# A nanobody on the helices of tubulin-specific chaperone A

The starting design is a 126-residue nanobody (VHH), modelled against a helical surface of tubulin-specific chaperone A from Trichomonas vaginalis. The structures are generated by a model, and every effect on binding is predicted from them rather than measured.

Target sequence: MDAKVARQLKINLGAVKRLIKEKASYEQEAKEAADNVQNTTQEPGTYEYKKLVELREEAEAMIKDCERRLKDFVGKLQASLNEANGFPDDPNVIEAKQVLESIK

Starting design: QVQLQESGGGLVQAGGSLRLSCAASGSTSSIGAMGWYRQAPGKEREFVAGISSRGIAKYADSVKGRFTISRDNAKNTVYLQMNSLKPEDTAVYYCAVSLMRLPLSVSVPEDLYDYWGQGTQVTVSS

Here is the predicted structure of the unmutated complex.
């Protein structure tokens, strides 16, 4: 496999794997923040209540940002995988296929 | 691109206190969460405390009420105040930082911490 193609494949695979993990972390934060808004004893309109809502909204925005960046890097990974055509036994080729299948 | 240096470890009697410091240097503008992990001999590394860039702290159950994490964003430094120390707290303590762009929670999974210090020994004698 060409060294430039192999390096780019590994970079794009790493980026996709990282973004999947980051998105899951923000999803957990958004769930916790939503629960905090639901369960608060602070009245709507207080500074404390507004802060809880802001944290939820920020977590939700980060999920969307991860989704946007993930879509971009999935495209790059697929292109790198296509350039690695003819090397089906390469560990990074195998893992790239598995990762792309897992997010369909 | 980020180097971490822990300090403040040492030997202390049970019931005593220590304050750990960890200074980050290098490309520090993207540091999000900072945390402390520890590893006792023969055990896996475990979470101790973490703090988000917004100052939201989280603690392992075993240290709640005894340990306090804080950070100084201007100095890129995280601190761990350890009070009421027990022999079970004996371990090498590691500072860690994550480059996640805006982690809102200190529950960042261990494998999303990007840089780790070399560790500082804390020994609590009975």
């Amino acid at each position: 496999m060409d060294a430039k193609v192999a390096r780019q494949l590994k970079i794009n695979l790493g980026a996709v794997k990282r973004l999947i993990k980051e998105k899951a972390s923000y999803e957990q934060e958004a769930k916790e923040a939503a629960d905090n808004v639901q369960n608060t004893t602070q009245e709507p309109g207080t500074y404390e209540y507004k802060k809880l809502v802001e944290l939820r909204e920020e977590a939700e925005a980060m999920i969307k940002d991860c989704e946007r960046r993930l879509k971009d890097f999935v495209g790059k990974l697929q292109a790198s995988l296509n350039e690695a055509n003819g090397f089906p036994d390469d560990p990074n080729v195998i893992e790239a296929k598995q990762v792309l299948e897992s997010i369909k | 691109q980020v180097q971490l240096q822990e300090s403040g470890g040492g030997l202390v009697q049970a019931g005593g206190s220590l304050r750990l410091s960890c200074a980050a240097s290098g490309s520090t503008s993207s540091i999000g969460a900072m945390g402390w992990y520890r590893q006792a001999p023969g055990k896996e590394r475990e979470f101790v405390a973490g703090i988000s860039s917004r100052g939201i702290a989280k603690y392992a159950d075993s240290v709640k009420g005894r340990f306090t994490i804080s950070r100084d964003n201007a100095k890129n430094t995280v601190y761990l105040q350890m009070n009421s120390l027990k022999p079970e707290d004996t371990a090498v303590y590691y500072c860690a930082v994550s480059l996640m762009r805006l982690p809102l929670s200190v529950s960042v999974p261990e494998d999303l911490y990007d840089y780790w210090g070399q560790g500082t020994q804390v020994t609590v004698s009975s």

Numbering runs sequentially along each chain, without an antibody scheme. Most contacts come from the binder's CDR3 loop. Its Met100 lies against target Glu22 and Tyr26, Leu104 and Ser105 make backbone hydrogen bonds to target Glu29, and Leu112 rests on target Arg18, Lys21 and Glu22. Binder Asp111 and Asp114 form salt bridges with target Lys21 and Arg18, respectively. From CDR2, Arg54 pairs with target Glu58, and Ile56 meets target Leu55.

Each step edits the running best, initially this design, and is compared with it.

## Along CDR3

Step 1 changes binder Arg101 to His, Leu102 to Val and Pro103 to Asp. The original residues only graze the target: Arg101 at Tyr26, Met62 and Asp65, Leu102 at Tyr26 and Met62, and Pro103 at Glu29. True or false: these edits make a weaker binder?

Prediction: True, it becomes weaker. The variant cannot be placed reliably on the target. Shifting the loop toward negative charge beside acidic target residues may hurt, but the three edits cannot be separated.

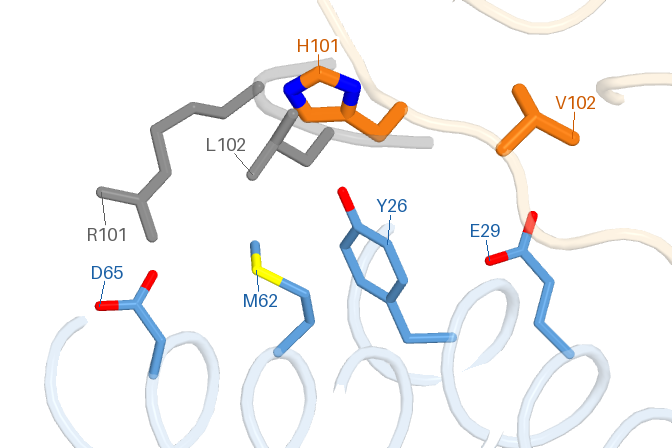
Arg101 to His and Leu102 to Val, overlaid on the earlier pose, with old side chains gray, new ones orange, and target Tyr26, Glu29, Met62 and Asp65 blue. The close-ups each come from a single predicted structure, whose polar contacts are dashed; the description keeps to bonds found in a majority of the models.

Step 2 changes binder Asp114 to Lys. The aspartate forms a salt bridge with target Arg18. Does the variant outperform the running best at binding?

Prediction: No, it underperforms, and its position on the target is uncertain. The likely reason is that an attractive pair becomes two positive charges side by side.

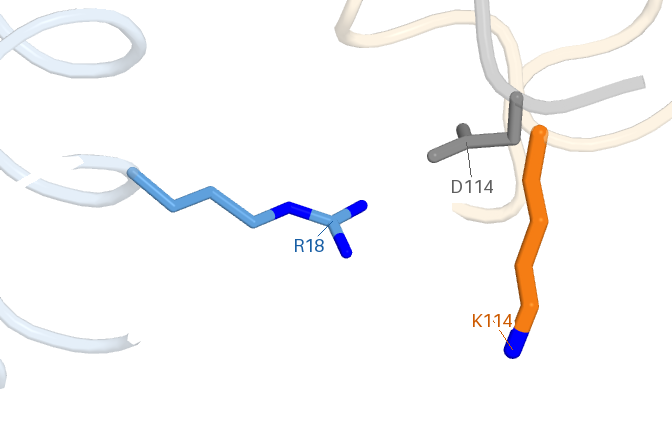
Asp114 to Lys beside target Arg18.

Step 3 changes binder Met100 to Phe, Pro109 to Gly and Leu112 to Glu. Met100 lies against target Glu22 and Tyr26, Pro109 brushes Ser25, and Leu112 covers Arg18, Lys21 and Glu22. Tighter or looser binding?

Prediction: Looser. No dependable arrangement emerges. A rigid ring, a more flexible backbone and a new charge in a packed position could each contribute. The starting design remains the running best.

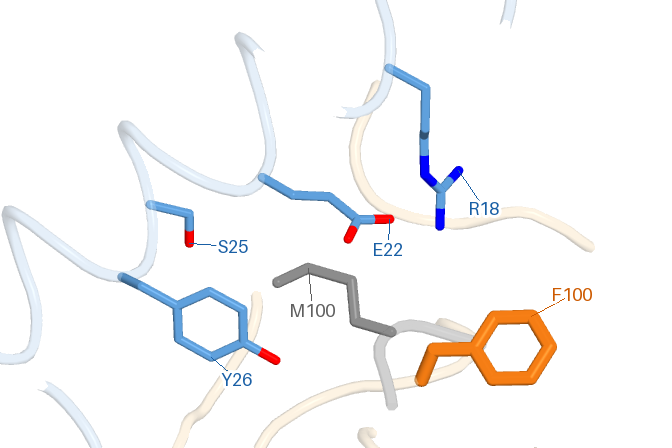
Met100 to Phe, overlaid on the earlier pose, with target Arg18, Glu22, Ser25 and Tyr26.

## The loop facing target Tyr26 and Glu29

Step 4 changes binder Pro103 to Arg. The proline makes only glancing contact with target Glu29. Is this a better binder, a worse binder, or equivalent?

Prediction: A better binder, and the edit is carried forward. Arg103 makes a backbone hydrogen bond to target Glu29, lies along Leu55 and forms a salt bridge with Glu58. Its neighbors gain too: binder Arg101 adds a backbone hydrogen bond to target Tyr26, and Leu104 settles against target Glu29 and Ala33. Proline restricts the backbone and lacks an amide hydrogen, so replacing it probably helps the loop fit, while arginine has the length to reach the acid.

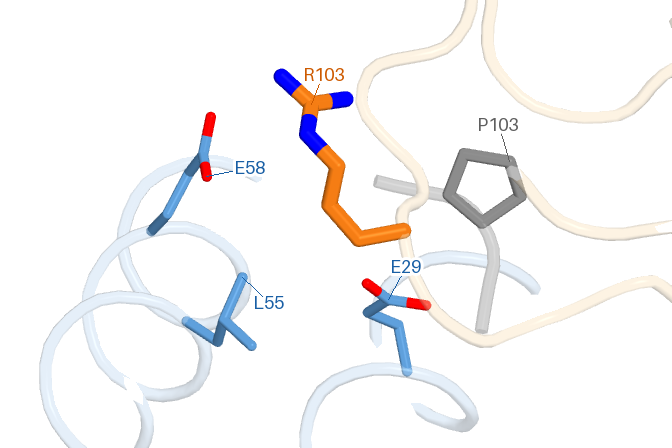
Pro103 to Arg, with the old binder overlaid on the new pose, near target Glu29, Leu55 and Glu58.

Step 5 changes binder Ser105 to Asp. The serine makes both backbone and side-chain hydrogen bonds with target Glu29. Does the edit weaken binding?

Prediction: Yes, severely. The model finds no convincing way to seat the variant. Aspartate puts a negative charge where a neutral hydroxyl meets Glu29, so repulsion is a plausible cause.

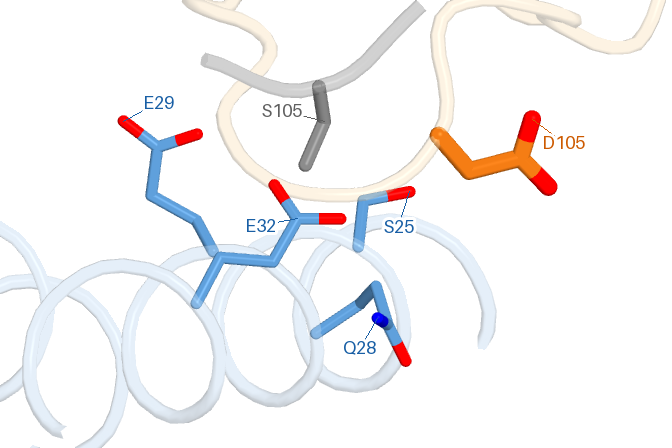
Ser105 to Asp, overlaid on the earlier pose, with target Ser25, Gln28, Glu29 and Glu32.

Step 6 changes binder Arg101 to His. Here the arginine has a backbone hydrogen bond to target Tyr26, a salt bridge with Glu58 and contact with Met62. True or false: histidine makes the binder weaker?

Prediction: True, much weaker, with no trustworthy placement. Histidine is shorter and mostly uncharged at neutral pH, so it probably cannot replace arginine's reach or its attraction to Glu58.

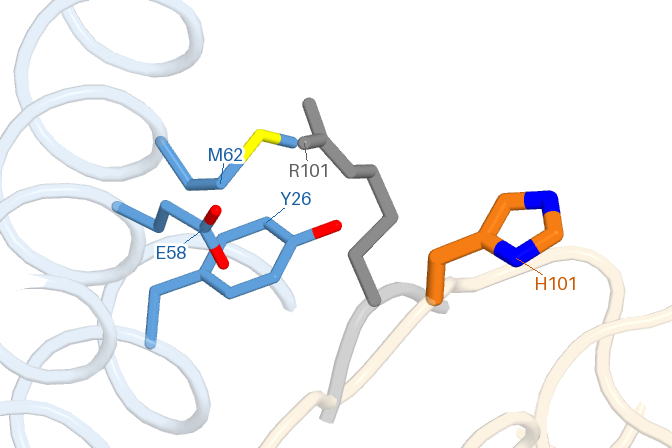
Arg101 to His beside target Tyr26, Glu58 and Met62.

Step 7 changes binder Arg103 to Lys, Leu104 to Ile and Asp111 to Arg. Arg103 engages target Glu29, Leu55 and Glu58, Leu104 sits against Glu29, Glu32 and Ala33, and Asp111 pairs with Lys21. Does this variant outperform the running best?

Prediction: No, it falls far short, and its contacts cannot be read with confidence. Reversing the charge opposite Lys21 is an obvious suspect, although the two conservative edits also alter reach and shape.

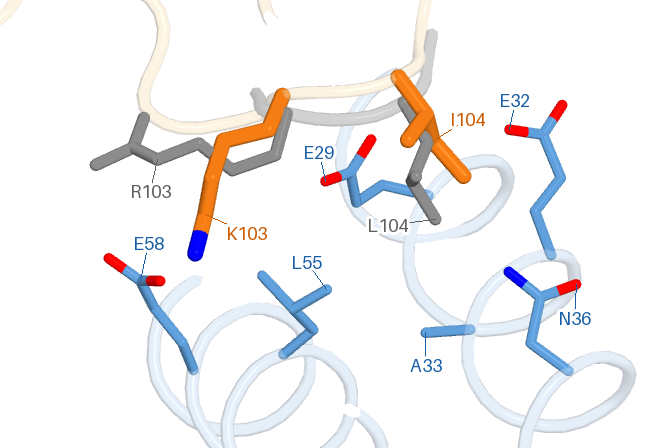
Leu104 to Ile and Arg103 to Lys, overlaid on the earlier pose, with target Glu29, Glu32, Ala33, Leu55 and Glu58.

Step 8 changes binder Met100 to Ile, Ser105 to Tyr and Leu112 to Gln. Met100 touches target Glu22 and Tyr26, Ser105 hydrogen-bonds to Glu29, and Leu112 rests on Arg18, Lys21 and Glu22. Should we expect tighter or looser binding?

Prediction: Far looser. The complex has no well-defined geometry. Branching at 100, bulk at 105 or polarity at 112 might be responsible, and this step cannot tell us which.

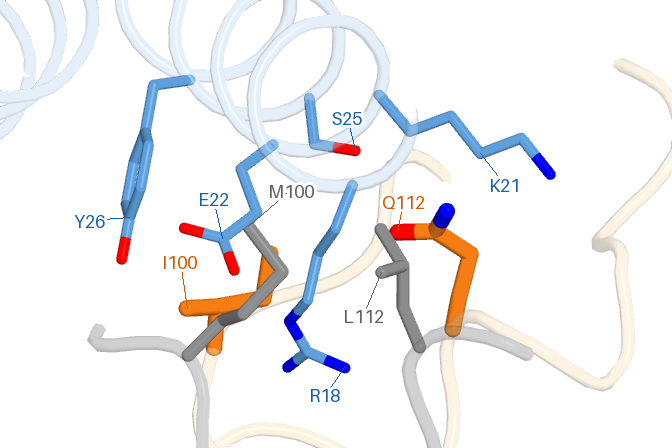
Met100 to Ile and Leu112 to Gln, overlaid on the earlier pose, with target Arg18, Lys21, Glu22 and Tyr26.

Step 9 changes binder Ser105 to Val. Recall the serine's backbone and side-chain hydrogen bonds with target Glu29. How would you rate the result: better, worse, or equivalent?

Prediction: A better binder, so Val105 joins Arg103 in the running best. Valine gives up the side-chain hydrogen bond, keeps the backbone one, and nestles against target Gln28 and Glu29. Even polar residues have hydrocarbon stems. A compact, neutral side chain seems to suit that surface, where aspartate would bring repulsion and tyrosine perhaps too much bulk.

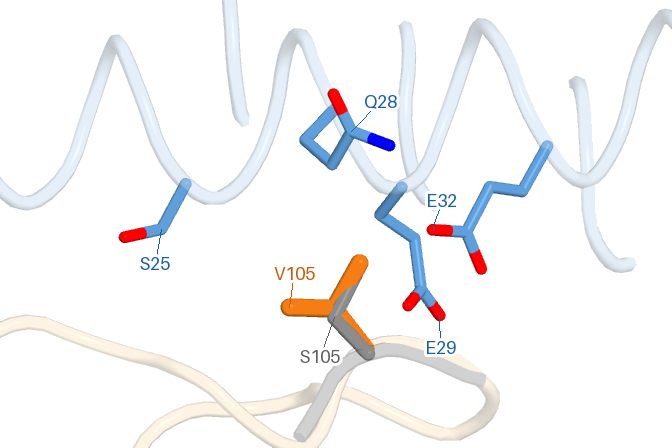
Ser105 to Val among target Ser25, Gln28, Glu29 and Glu32.

## CDR3 along the target helix from Arg18 to Ala33

Step 10 changes binder Val108 to Thr. The valine just skims target Ser25. Does this weaken binding?

Prediction: Yes, greatly, leaving the binder without a reliable placement. So faint a contact does not explain the loss. Threonine has nearly the same shape, but its hydroxyl might disturb the loop's own packing.

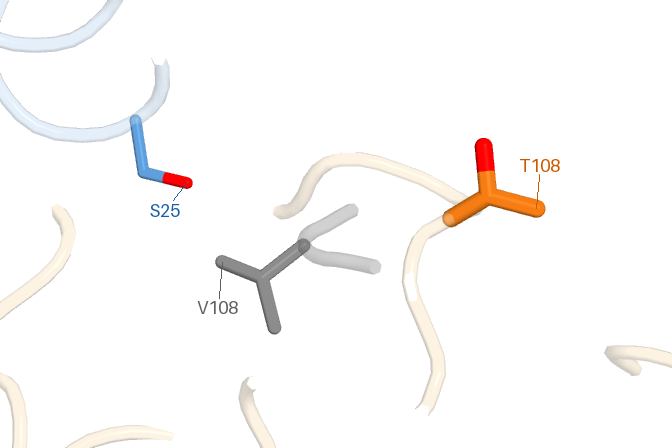
Val108 to Thr, overlaid on the earlier pose, near target Ser25.

Step 11 changes binder Arg101 to Tyr. In the running best, the arginine lies against target Tyr26 and Met62 and makes a backbone hydrogen bond to Tyr26. True or false: the edit gives a weaker binder?

Prediction: True, and by a wide margin. The model cannot settle on a bound arrangement. Aromatic rings often pair well with tyrosine and methionine, but this result, like the histidine one, suggests a need for a flexible, positive side chain.

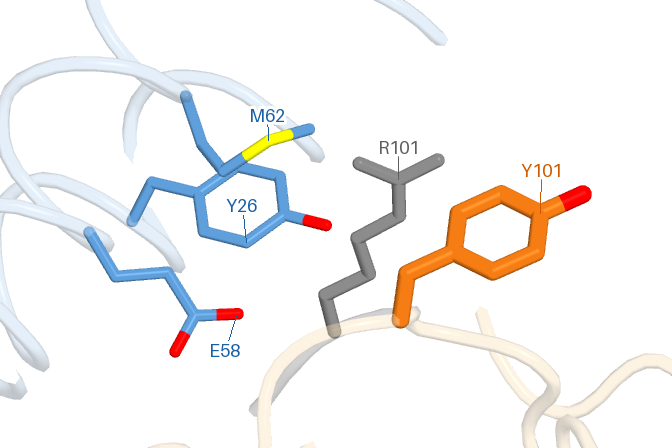
Arg101 to Tyr, overlaid on the earlier pose, with target Tyr26, Glu58 and Met62.

Step 12 changes binder Asp111 to Leu. The aspartate presses against target Lys21, forms a salt bridge with it, and makes a backbone hydrogen bond to Arg18. Does the leucine variant outperform the running best?

Prediction: No, it underperforms badly, and where it would sit is unclear. Leucine could touch the lysine's stem but cannot pair with its charge, which suggests that the salt bridge matters. The arginine variant in step 7 fits that reading.

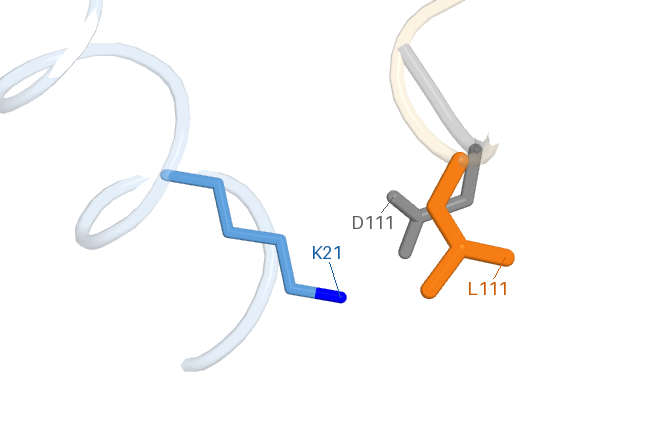
Asp111 to Leu, overlaid on the earlier pose, beside target Lys21.

Step 13 changes binder Leu112 to Glu on its own. The leucine lies across target Arg18, Lys21 and Glu22. Tighter or looser?

Prediction: Much looser, with no credible bound structure. Two positive neighbors might seem to invite an acid, but Glu22 is also close, and binder Asp111 and Asp114 already offer partners for those charges. Leucine probably serves to cover the hydrocarbon parts of the three target side chains.

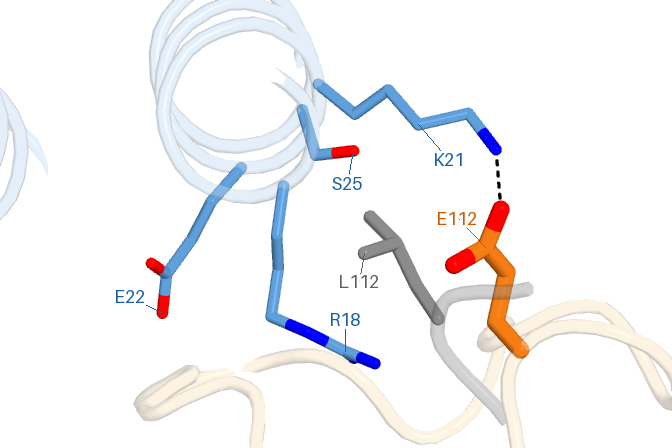
Leu112 to Glu among target Arg18, Lys21, Glu22 and Ser25.

Step 14 changes binder Arg101 to Trp. The arginine still contacts target Tyr26 and Met62, with its backbone hydrogen bond to Tyr26. Better binder, worse binder, or equivalent?

Prediction: A far worse binder, which the model cannot position with any assurance. Histidine, tyrosine and tryptophan all lose here, so ring size seems to matter less than giving up arginine's slender shape or charge.

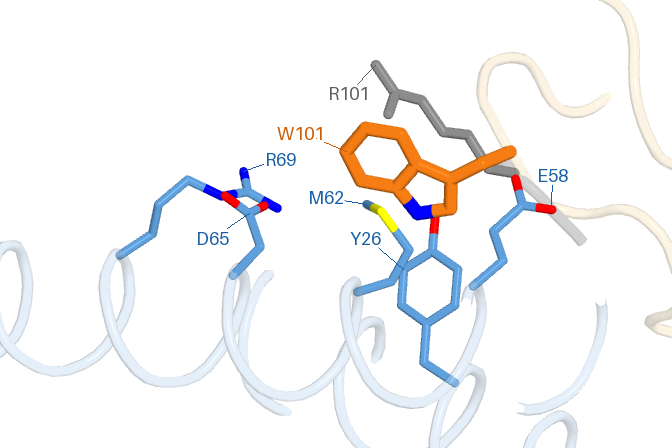
Arg101 to Trp, overlaid on the earlier pose, with target Tyr26, Glu58, Met62, Asp65 and Arg69.

Step 15 changes binder Arg103 to Leu. The arginine has a backbone hydrogen bond to target Glu29, contact with Leu55 and a salt bridge with Glu58. Does leucine weaken binding?

Prediction: Yes, it does. Leu103 keeps the backbone hydrogen bond and leans on Glu58, but the salt bridge and the Leu55 contact disappear. Binder Pro109 also loses its contact with target Lys21. Arginine's advantage therefore appears to involve its own length and charge, beyond simply removing proline.

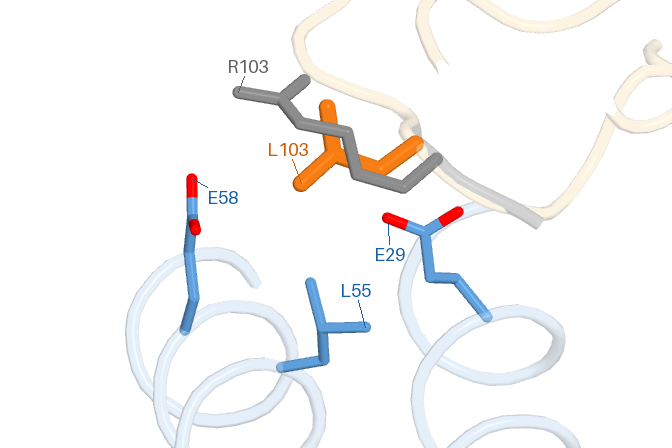
Arg103 to Leu beside target Glu29, Leu55 and Glu58.

Step 16 changes binder Leu104 to Trp. The leucine fits against target Glu29, Glu32 and Ala33 and makes a backbone hydrogen bond to Glu29. True or false: binding becomes weaker?

Prediction: True, far weaker, and no clear binding mode remains. The space beside the small Ala33 may accept leucine but not a double ring, which could push the loop away from Glu29.

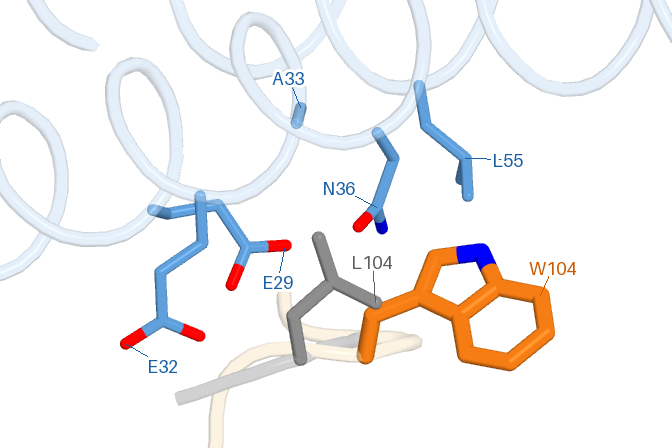
Leu104 to Trp, overlaid on the earlier pose, with target Glu29, Glu32, Ala33, Asn36 and Leu55.

## Around target Glu22, and the other loops

Step 17 changes binder Met100 to Val, Leu102 to Ser and Leu112 to Tyr. Met100 meets target Glu22 and Tyr26, Leu102 now sits against Ser25, Tyr26 and Glu29, and Leu112 covers Arg18, Lys21 and Glu22. Does this combination outperform the running best?

Prediction: No, it does far worse, and its orientation is unresolved. Two packing residues shrink while another grows, plausibly spoiling the fit, though no single edit can be blamed.

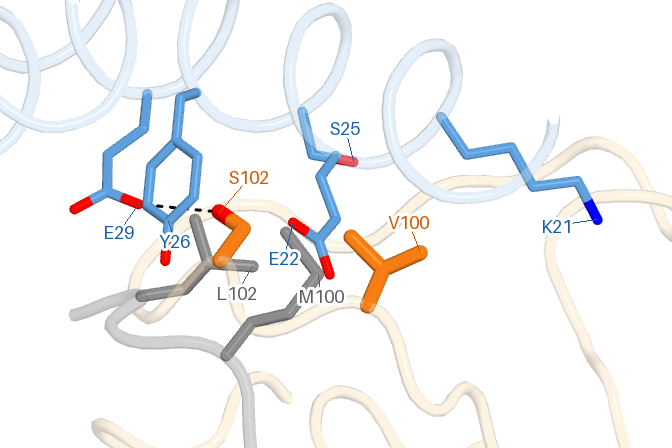
Leu102 to Ser and Met100 to Val with target Lys21, Glu22, Ser25, Tyr26 and Glu29.

Step 18 changes binder Leu112 to Asn. The leucine's partners are again target Arg18, Lys21 and Glu22. Is binding tighter or looser afterward?

Prediction: Far looser. Asn112 makes only faint contact with target Arg18, Lys21 and Ser25. Since both a neutral amide and glutamate fare poorly, the common cause is probably the loss of leucine's hydrophobic surface.

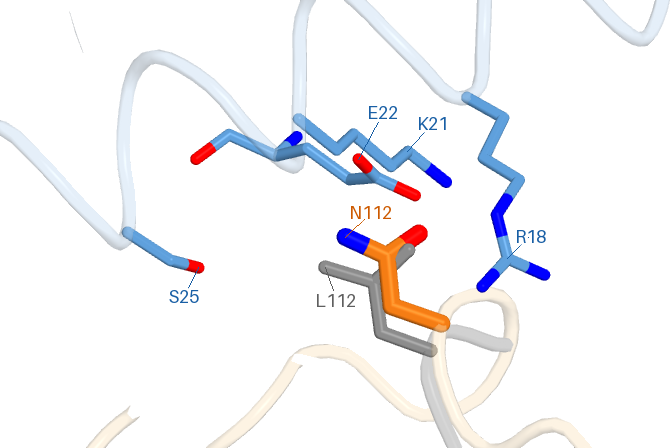
Leu112 to Asn among target Arg18, Lys21, Glu22 and Ser25.

Step 19 changes binder Gly32 to Asn in CDR1, Ser52 to Asn in CDR2 and Met100 to Leu. Neither Gly32 nor Ser52 consistently touches the target, while Met100 lies against its Glu22 and Tyr26. Better binder, worse binder, or equivalent?

Prediction: A better binder, and all three edits are kept. Leu100 rests on target Glu22, and neither asparagine makes a lasting target contact. Binder Arg101 gains packing against target Glu58, while Pro109 loses it against target Lys21. Leucine may seat the loop better, or the asparagines may act indirectly, but the contacts do not settle the cause.

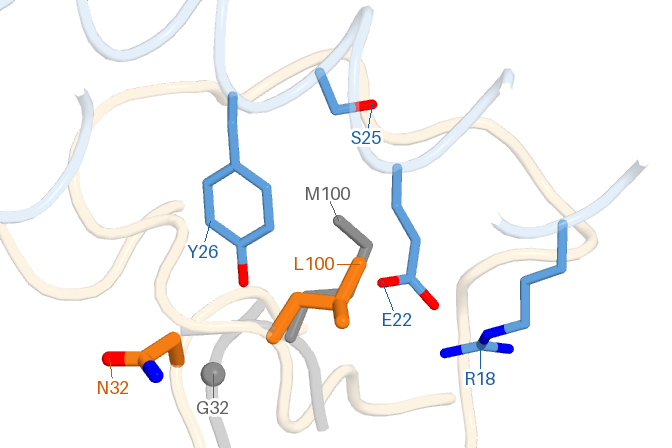
Met100 to Leu and Gly32 to Asn, shown with target Arg18, Glu22, Ser25 and Tyr26.

## The whole interface

The overall best design carries Gly32 to Asn, Ser52 to Asn, Met100 to Leu, Pro103 to Arg and Ser105 to Val. It is predicted to bind far better than the starting design, with moderate confidence in the modelled interface.

Final design: QVQLQESGGGLVQAGGSLRLSCAASGSTSSINAMGWYRQAPGKEREFVAGINSRGIAKYADSVKGRFTISRDNAKNTVYLQMNSLKPEDTAVYYCAVSLLRLRLVVSVPEDLYDYWGQGTQVTVSS

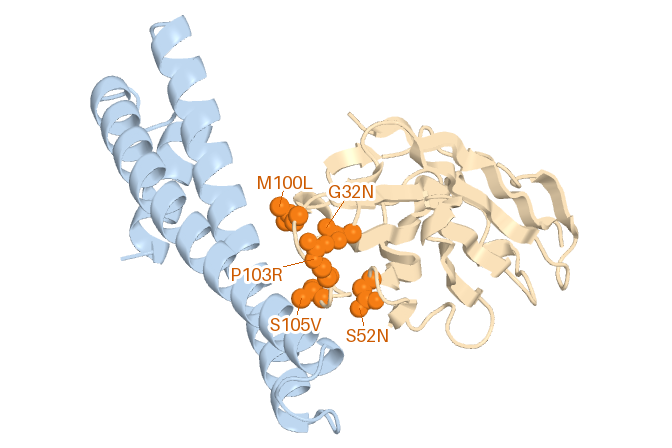
The final complex, with the target pale blue, the binder pale orange, and side chains that differ from the start as orange spheres.

What does this target want from a binder? The predictions favor an interface carried by CDR3 positions 100 to 105, 111, 112 and 114, with backbone hydrogen bonds to target Tyr26 and Glu29. They favor matched charges at both ends of the site: arginines at binder 101 and 103 toward target Glu58, and aspartates at 111 and 114 toward target Lys21 and Arg18.

Alongside those charges, they favor modest aliphatic side chains on a largely polar helix. The evidence is clearest for binder Leu112 and Val105, and Leu104 is preferred over tryptophan. Leucine also fits at 100 and 102, though those positions change only in combination with others.

The predictions argue against rings at binder 101, proline or leucine at 103, great bulk at 104, an acid at 105, and polar replacements at 108 or 112. They also argue against giving up the negative charge at 111 or reversing it at 114.